# Nanobody mutations at the surface of a DUF2007 protein

A threonine set in a β-strand, the first of three in a row, marked the site studied on a DUF2007 domain-containing protein from Bacteroidota. Nearby loops and a helical stretch completed the surface. The binder was a nanobody, numbered sequentially along its chain. All structures and binding outcomes here came from calculation, and none from experiment.

Target sequence: MQKDWVLIYTTTNNNSAQIVKSVLGSEGINAVVVNKRDSMNLHLNNASVELYVKSNDAIKAVNIINKNEL

Starting nanobody, the first lead: EVKLVESGGGLVQPGGSLRLSCAASGGSGSFVLSGWYRQTPGKQRDLVADILDNGNTRYGDSVKGRFTISRDNTKNTVYLQMNSLKPEDTAVYYCARLRGFGGKPERPAEVYWGQGTQVTVSS

Backbone model:
């Protein structure tokens, strides 16, 4: 099974992304946070912290985020 | 507002075939993932198949080799071709599609679900 990462959550606050990652982890979903706020493009981009999950977890992950009002 | 319309379900004998369709209308942006899930009474929805915007596909173990997911972007429609159907495939089939970000950061991606279509495989 090919594993692809899908962007499912963005924020300007790394702490928010880490909380979402922790909640997804409690449900058995592995999430990766990519913090782009330190990049040269920060001032050109309103959403600079990205959270990715594997494609097979994407629908479940979004449902968990919505259920927990994150 | 995005609306998903499923069609193609019905009653079929074991060994038969059905083709499910999931057409999207309304809204802007594209779908980064589209898939089919199925549910029997009292159980959770199980993944049947999905397809990413890059064309990569994935199948549940019980349907691999028998079902094929495909996409026609000109009709904004995702299909599930179901061959060699078994009584165990009897379920309500739901289309789910994940819309990519359309310039609205700080929110999760949006998931849309169809109404469900019944597939019954029985002699």
């Amino acid at each position: 099974m090919q594993k692809d990462w899908v962007l499912i959550y963005t924020t300007t606050n790394n702490n928010s992304a880490q909380i979402v990652k922790s909640v997804l982890g409690s449900e058995g979903i592995n999430a990766v946070v990519v913090n782009k706020r330190d990049s040269m493009n920060l001032h050109l981009n309103n959403a600079s912290v990205e959270l990715y999950v594997k494609s097979n977890d994407a629908i479940k992950a979004v449902n968990i985020i919505n259920k927990n009002e994150l | 507002e995005v609306k998903l319309v499923e069609s193609g379900g019905g009653l079929v004998q074991p060994g038969g075939s059905l083709r499910l369709s999931c057409a999207a209308s309304g809204g802007s942006g594209s779908f980064v993932l589209s898939g089919w899930y199925r549910q029997t009474p009292g159980k959770q929805r199980d993944l049947v198949a999905d397809i990413l915007d890059n064309g990569n596909t994935r199948y549940g173990d019980s349907v691999k080799g028998r079902f094929t997911i495909s996409r026609d972007n000109t009709k904004n429609t995702v299909y599930l071709q179901m061959n060699s159907l078994k009584p165990e495939d009897t379920a309500v089939y739901y289309c789910a599609r994940l819309r990519g970000f359309g310039g609205k950061p700080e929110r999760p991606a949006e998931v849309y679900w169809g109404q469900g279509t019944q597939v019954t495989v029985s002699s």

## N56T

N56T, in CDR2, left predicted binding essentially unchanged and was not kept. Neither this design nor the start could be placed reliably on the target, so the exchange of small polar residues had no contacts to compare.

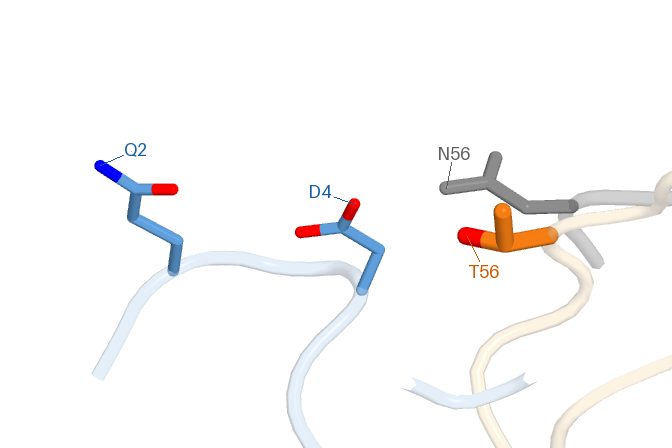
N56T beside target Gln2 and Asp4, with the old side chain gray, the new one orange and target residues blue. Here and below, any dashes link polar atoms that lie close in one sampled model; a bond that most other predictions lack is treated as absent in the text.

## F101R

Predicted affinity fell with F101R. The mutation replaced an aromatic ring in CDR3 with a flexible positive side chain, but the binding mode remained too uncertain to explain the loss.

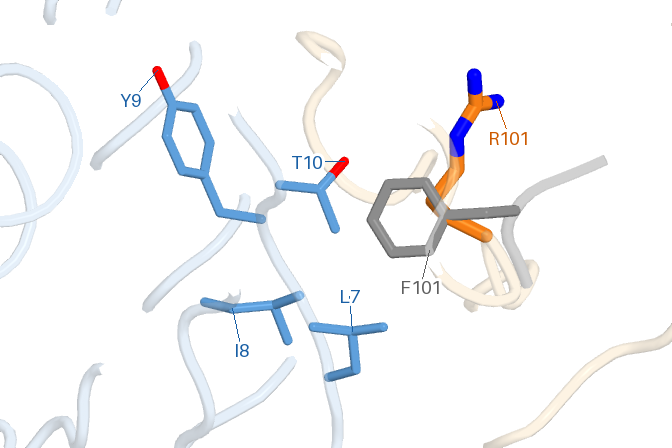
F101R with target Leu7, Ile8, Tyr9 and Thr10.

## N54P

The calculation disfavored N54P, in CDR2. Proline removes a backbone hydrogen-bond donor and restricts loop shape, which may have mattered, although no dependable structure was available.

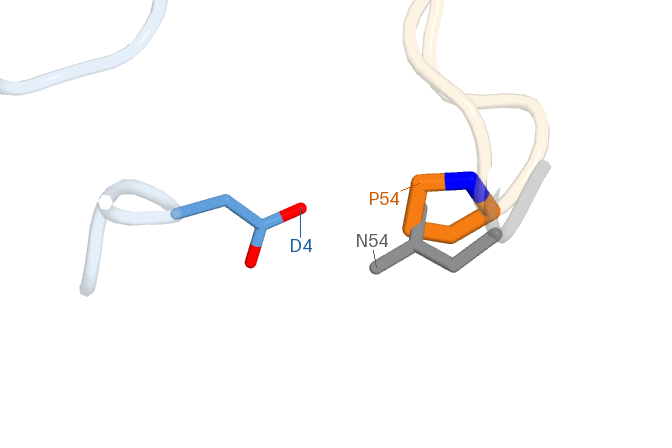
N54P with target Asp4.

## E106L in the starting nanobody

E106L reduced predicted binding. A CDR3 carboxylate gave way to a hydrocarbon side chain, again without a trustworthy model of its contacts.

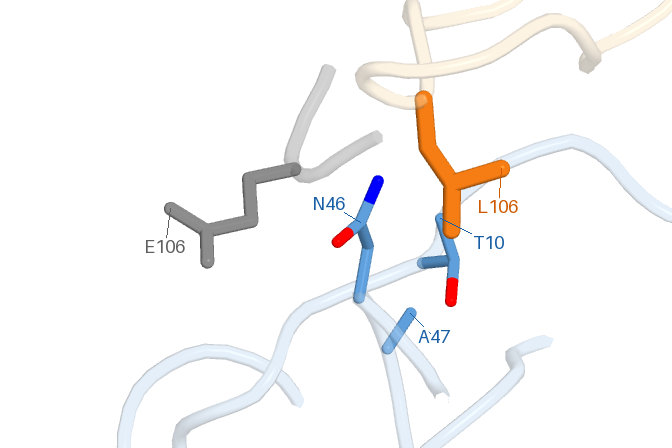
E106L with target Thr10, Asn46 and Ala47, the old binder superimposed on the new pose.

## L98A

L98A was disfavored by the calculation, leaving the start as the current lead. Shortening this CDR3 leucine removed hydrophobic bulk, with interface effects that could not be resolved.

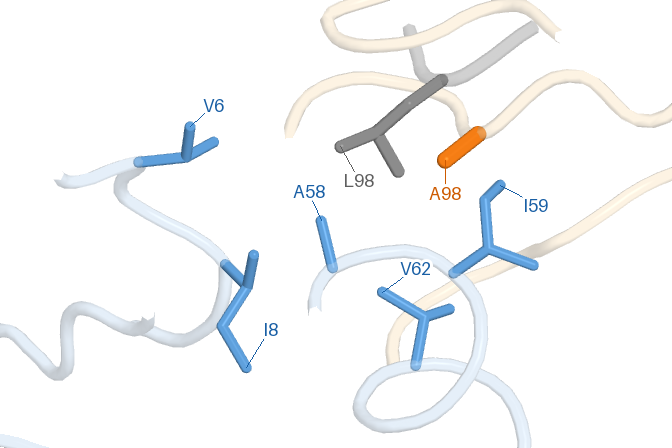
L98A with target Val6, Ile8, Ala58, Ile59 and Val62.

## R58K

Predicted affinity rose with R58K, and this design became the current lead. The nanobody now adopted a well-defined position, in which its CDR2 Lys58 lay against target Asp4 and formed a salt bridge with it. Arginine is also positive, so charge alone could not explain the gain. Lysine's smaller charged group may have fitted better beside this target loop.

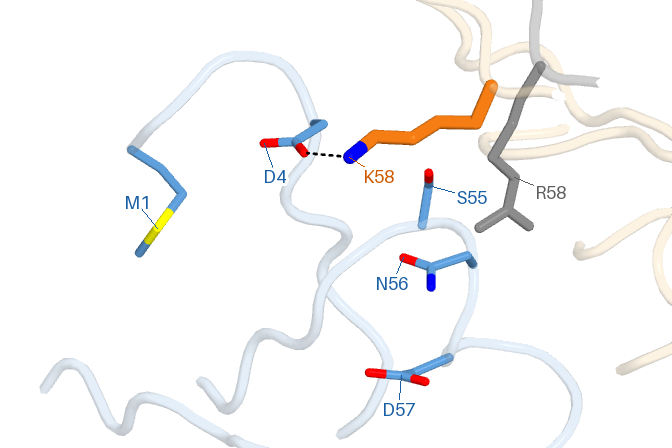
R58K with target Asp4, Ser55, Asn56 and Asp57.

## L52R

L52R reduced predicted binding and was dropped. In the current lead, CDR2 Leu52 rested against target Asp4 and Ser55, whereas with arginine the complex was no longer modelled with confidence. Despite the nearby acid, the position appeared to suit a compact nonpolar group better than a long cation.

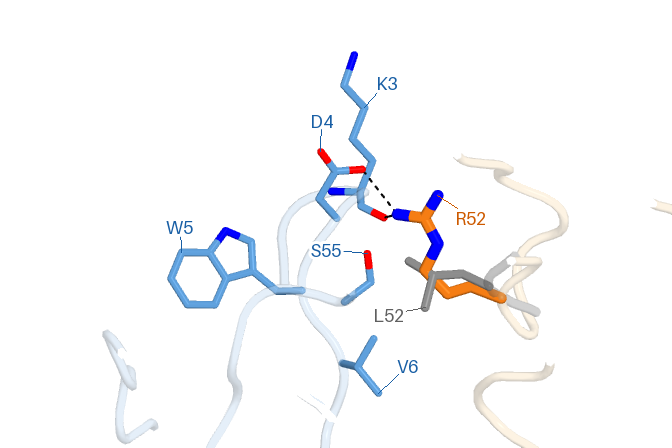
L52R with target Asp4, Val6 and Ser55.

## R107G

The calculation favored R107G, which joined R58K in the current lead. CDR3 Arg107 had hydrogen-bonded to target Thr10 through the two main chains, and glycine preserved that bond. Nearby, the backbone of binder Pro105 gained a hydrogen bond to Thr10, while binder Glu106 lost its main-chain bond to the same residue. Glycine's flexibility probably let the loop settle differently along the target strand.

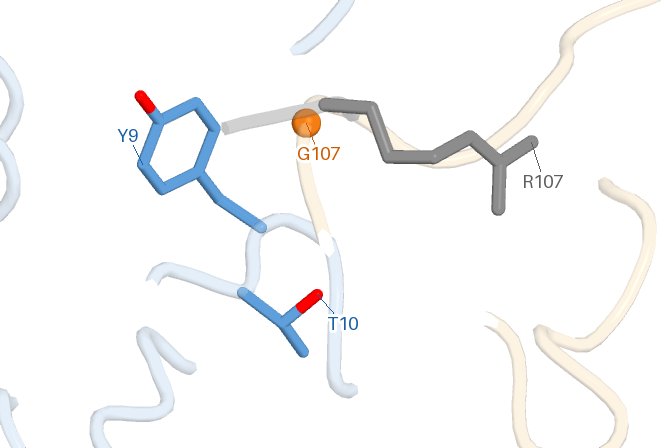
R107G with target Tyr9 and Thr10.

## P108I

P108I improved predicted binding and was carried forward. CDR3 Pro108 had contacted target Tyr9 and Ile65, whereas isoleucine lay against Val62 and Ile65 on the target helix. A branched hydrocarbon plausibly suited this nonpolar patch, and removing proline may also have relaxed the loop.

Elsewhere, binder Val32 and Leu52 reached target Val6, and binder Pro105 gained a main-chain hydrogen bond with target Thr11. Binder Leu33 and Ala96 lost contact with target Ile59, as did binder Leu47 with target Asn56.

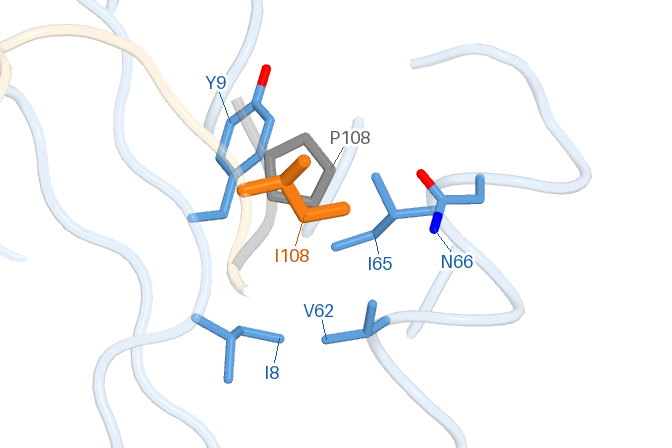
P108I with target Tyr9, Val62 and Ile65.

## E106Y

With E106Y, predicted affinity fell, and the current lead stood. Tyrosine still touched target Thr11 and Thr12 but lacked the hydrogen bond that glutamate had made to Thr12. The bond from binder Pro105 to target Thr11 also disappeared, along with the contact between binder Val32 and target Val6. Aromatic bulk apparently did not compensate for the lost polar interactions.

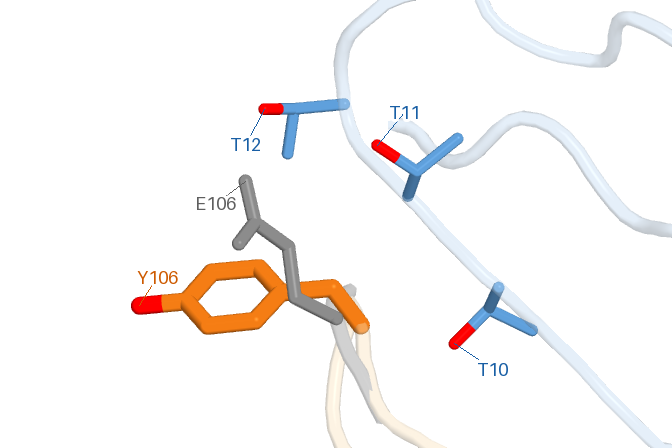
E106Y with target Thr10, Thr11 and Thr12.

## G107T

G107T sharply reduced predicted binding, so glycine stayed. Threonine kept the main-chain bond with target Thr10 and used its side chain for a hydrogen bond where glycine had used its backbone. Binder Glu106 no longer packed against target Thr12, nor binder Val32 against target Val6, although binder Leu47 regained target Asn56.

These modest shifts did not readily explain so large a loss. Since glycine outperformed both arginine and threonine, the loop may have needed a conformation that side chains hinder, particularly β-branched ones.

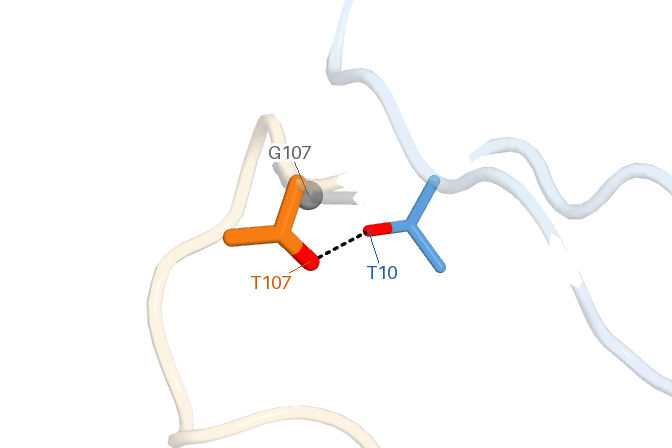
G107T with target Thr10.

## E106L in the R58K/R107G/P108I nanobody

In this background, E106L was again disfavored by the calculation and was set aside. Leucine touched target Thr10 as well as Thr11 and Thr12, but could not reproduce glutamate's hydrogen bond. Binder Lys58 lost its salt bridge to target Asp4 while gaining contact with target Asn56. Binder Leu52 left target Val6, and binder Pro105 lost its bond to Thr11. As with tyrosine, the result suggested that a polar link to the target's threonine run mattered more than packing.

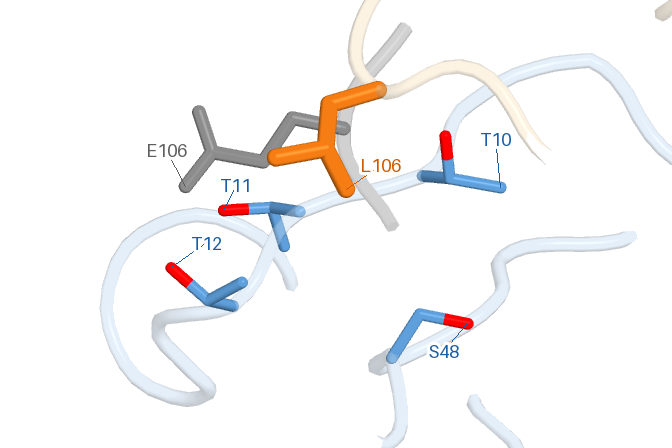
E106L with target Thr10, Thr11, Thr12 and Ser48.

## I108Q

Predicted affinity fell with I108Q, and isoleucine was retained. Glutamine stayed against target Ile65 and added a hydrogen bond to target Asn66, but gave up target Val62. Binder Val32 and Leu52 both lost target Val6, while binder Lys58 gained packing against target Asp4. The new hydrogen bond seemed a poor exchange for nonpolar coverage of the helix.

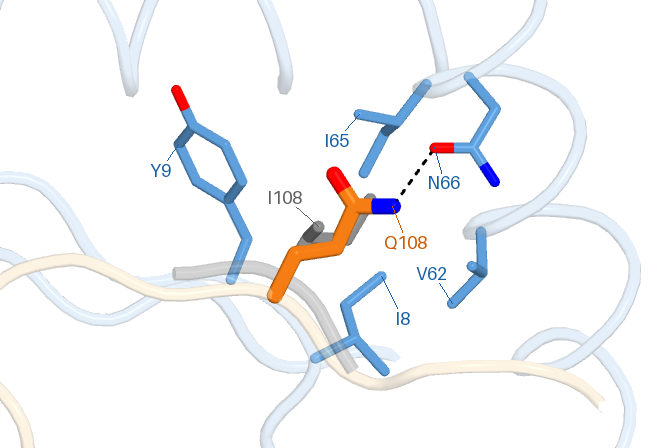
I108Q with target Val62, Ile65 and Asn66.

## F101V

Predicted binding was improved by F101V, which entered the current lead. CDR3 Phe101 had spanned target Leu7, Ile8, Tyr9 and Thr10, whereas valine touched only Leu7. Hydrogen bonds from binder Asp50 to target Ser55 and from the binder Pro105 backbone to Thr10 were also lost, so the contacts did not account for the gain. A small hydrophobic residue may have crowded the strand less, an inference consistent with the earlier result for the long, charged arginine.

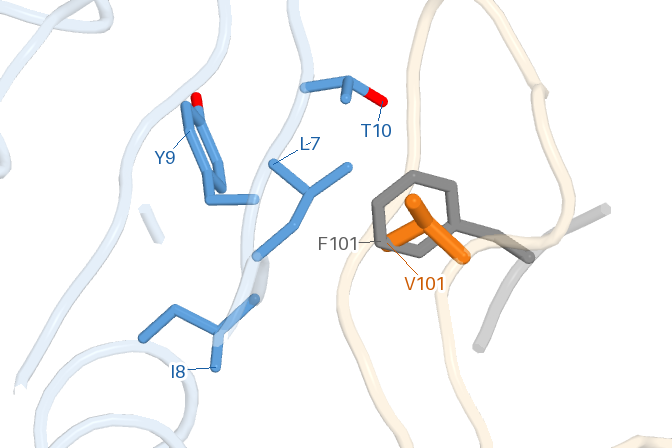
F101V with target Leu7, Ile8, Tyr9 and Thr10.

## V32L

The calculation disfavored V32L, in CDR1, and it was not adopted. Both residues contacted target Val6. Leucine's extra carbon found no new partner and may simply have fitted less well.

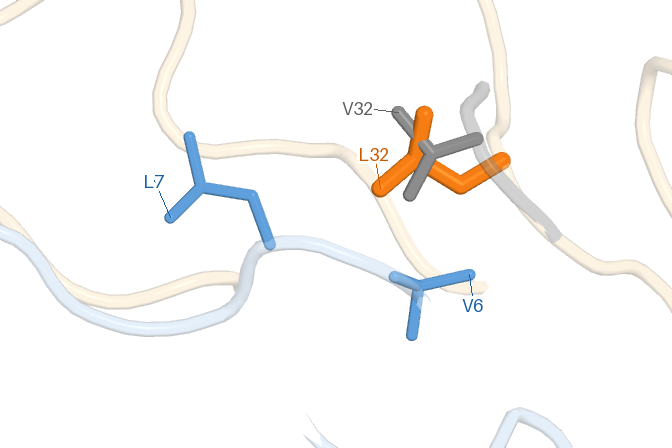
V32L with target Val6 and Leu7.

## L98S

L98S lowered predicted affinity, leaving the current lead in place. CDR3 Leu98 had only grazed target Val6, Ile8, Ala58 and Val62, and serine made no persistent contact. Binder Asp50 gained hydrogen bonds to target Ser55 and the target Asn56 backbone, and binder Leu47 also met Asn56, but binder Val32 lost Val6. Because alanine had also been disfavored, leucine's bulk probably supported the loop or sheltered this nonpolar patch.

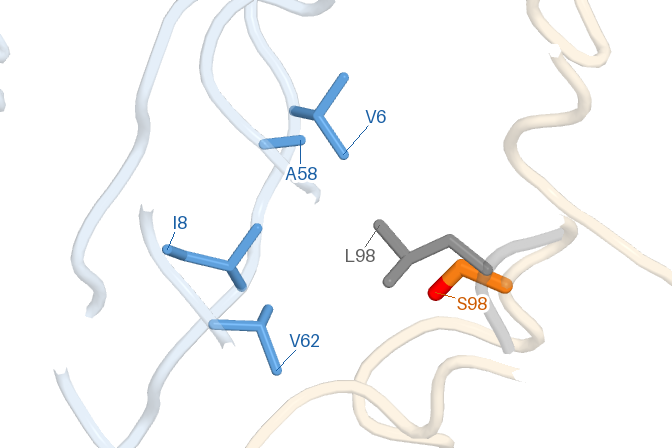
L98S with target Val6, Ile8, Ala58 and Val62.

## R58K/F101V/R107G/P108I

The best design overall carried R58K/F101V/R107G/P108I. Its predicted binding was far better than that of the start, and its interface was modelled with confidence.

Final sequence: EVKLVESGGGLVQPGGSLRLSCAASGGSGSFVLSGWYRQTPGKQRDLVADILDNGNTKYGDSVKGRFTISRDNTKNTVYLQMNSLKPEDTAVYYCARLRGVGGKPEGIAEVYWGQGTQVTVSS

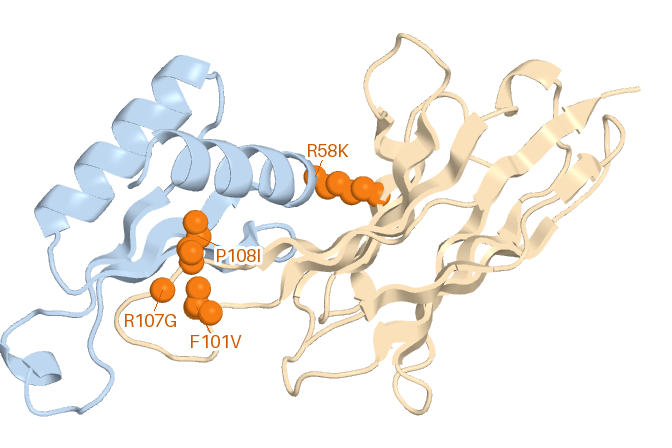
The final complex, with the target pale blue, the binder pale orange and side chains differing from the start as orange spheres.

## What the predictions favored

The predictions favored a CDR3 that paired its backbone with the target strand: binder Pro105 with target Thr11, Gly107 with target Thr10, and Ala109 with target Ile8. Within that loop, they preferred glycine at 107, a glutamate at 106 hydrogen-bonded to target Thr12, a compact valine at 101 against target Leu7, and leucine at 98.

Hydrophobic binder side chains covered the target helix, with Ile108 on Ile65, Val111 on Ile59 and Val62, and framework Tyr37 on Ile59, although only position 108 was varied. Near the target's N terminus, the preferred binder residues were Lys58 for the salt bridge to Asp4, Asn54 for a hydrogen bond to the Lys3 backbone, and Val32 and Leu52 for packing against Val6.

The calculation argued against arginine at binder positions 52 and 101, proline at 54, leucine at 32, small residues at 98, leucine or tyrosine at 106, proline or glutamine at 108 and, most strongly, threonine at 107.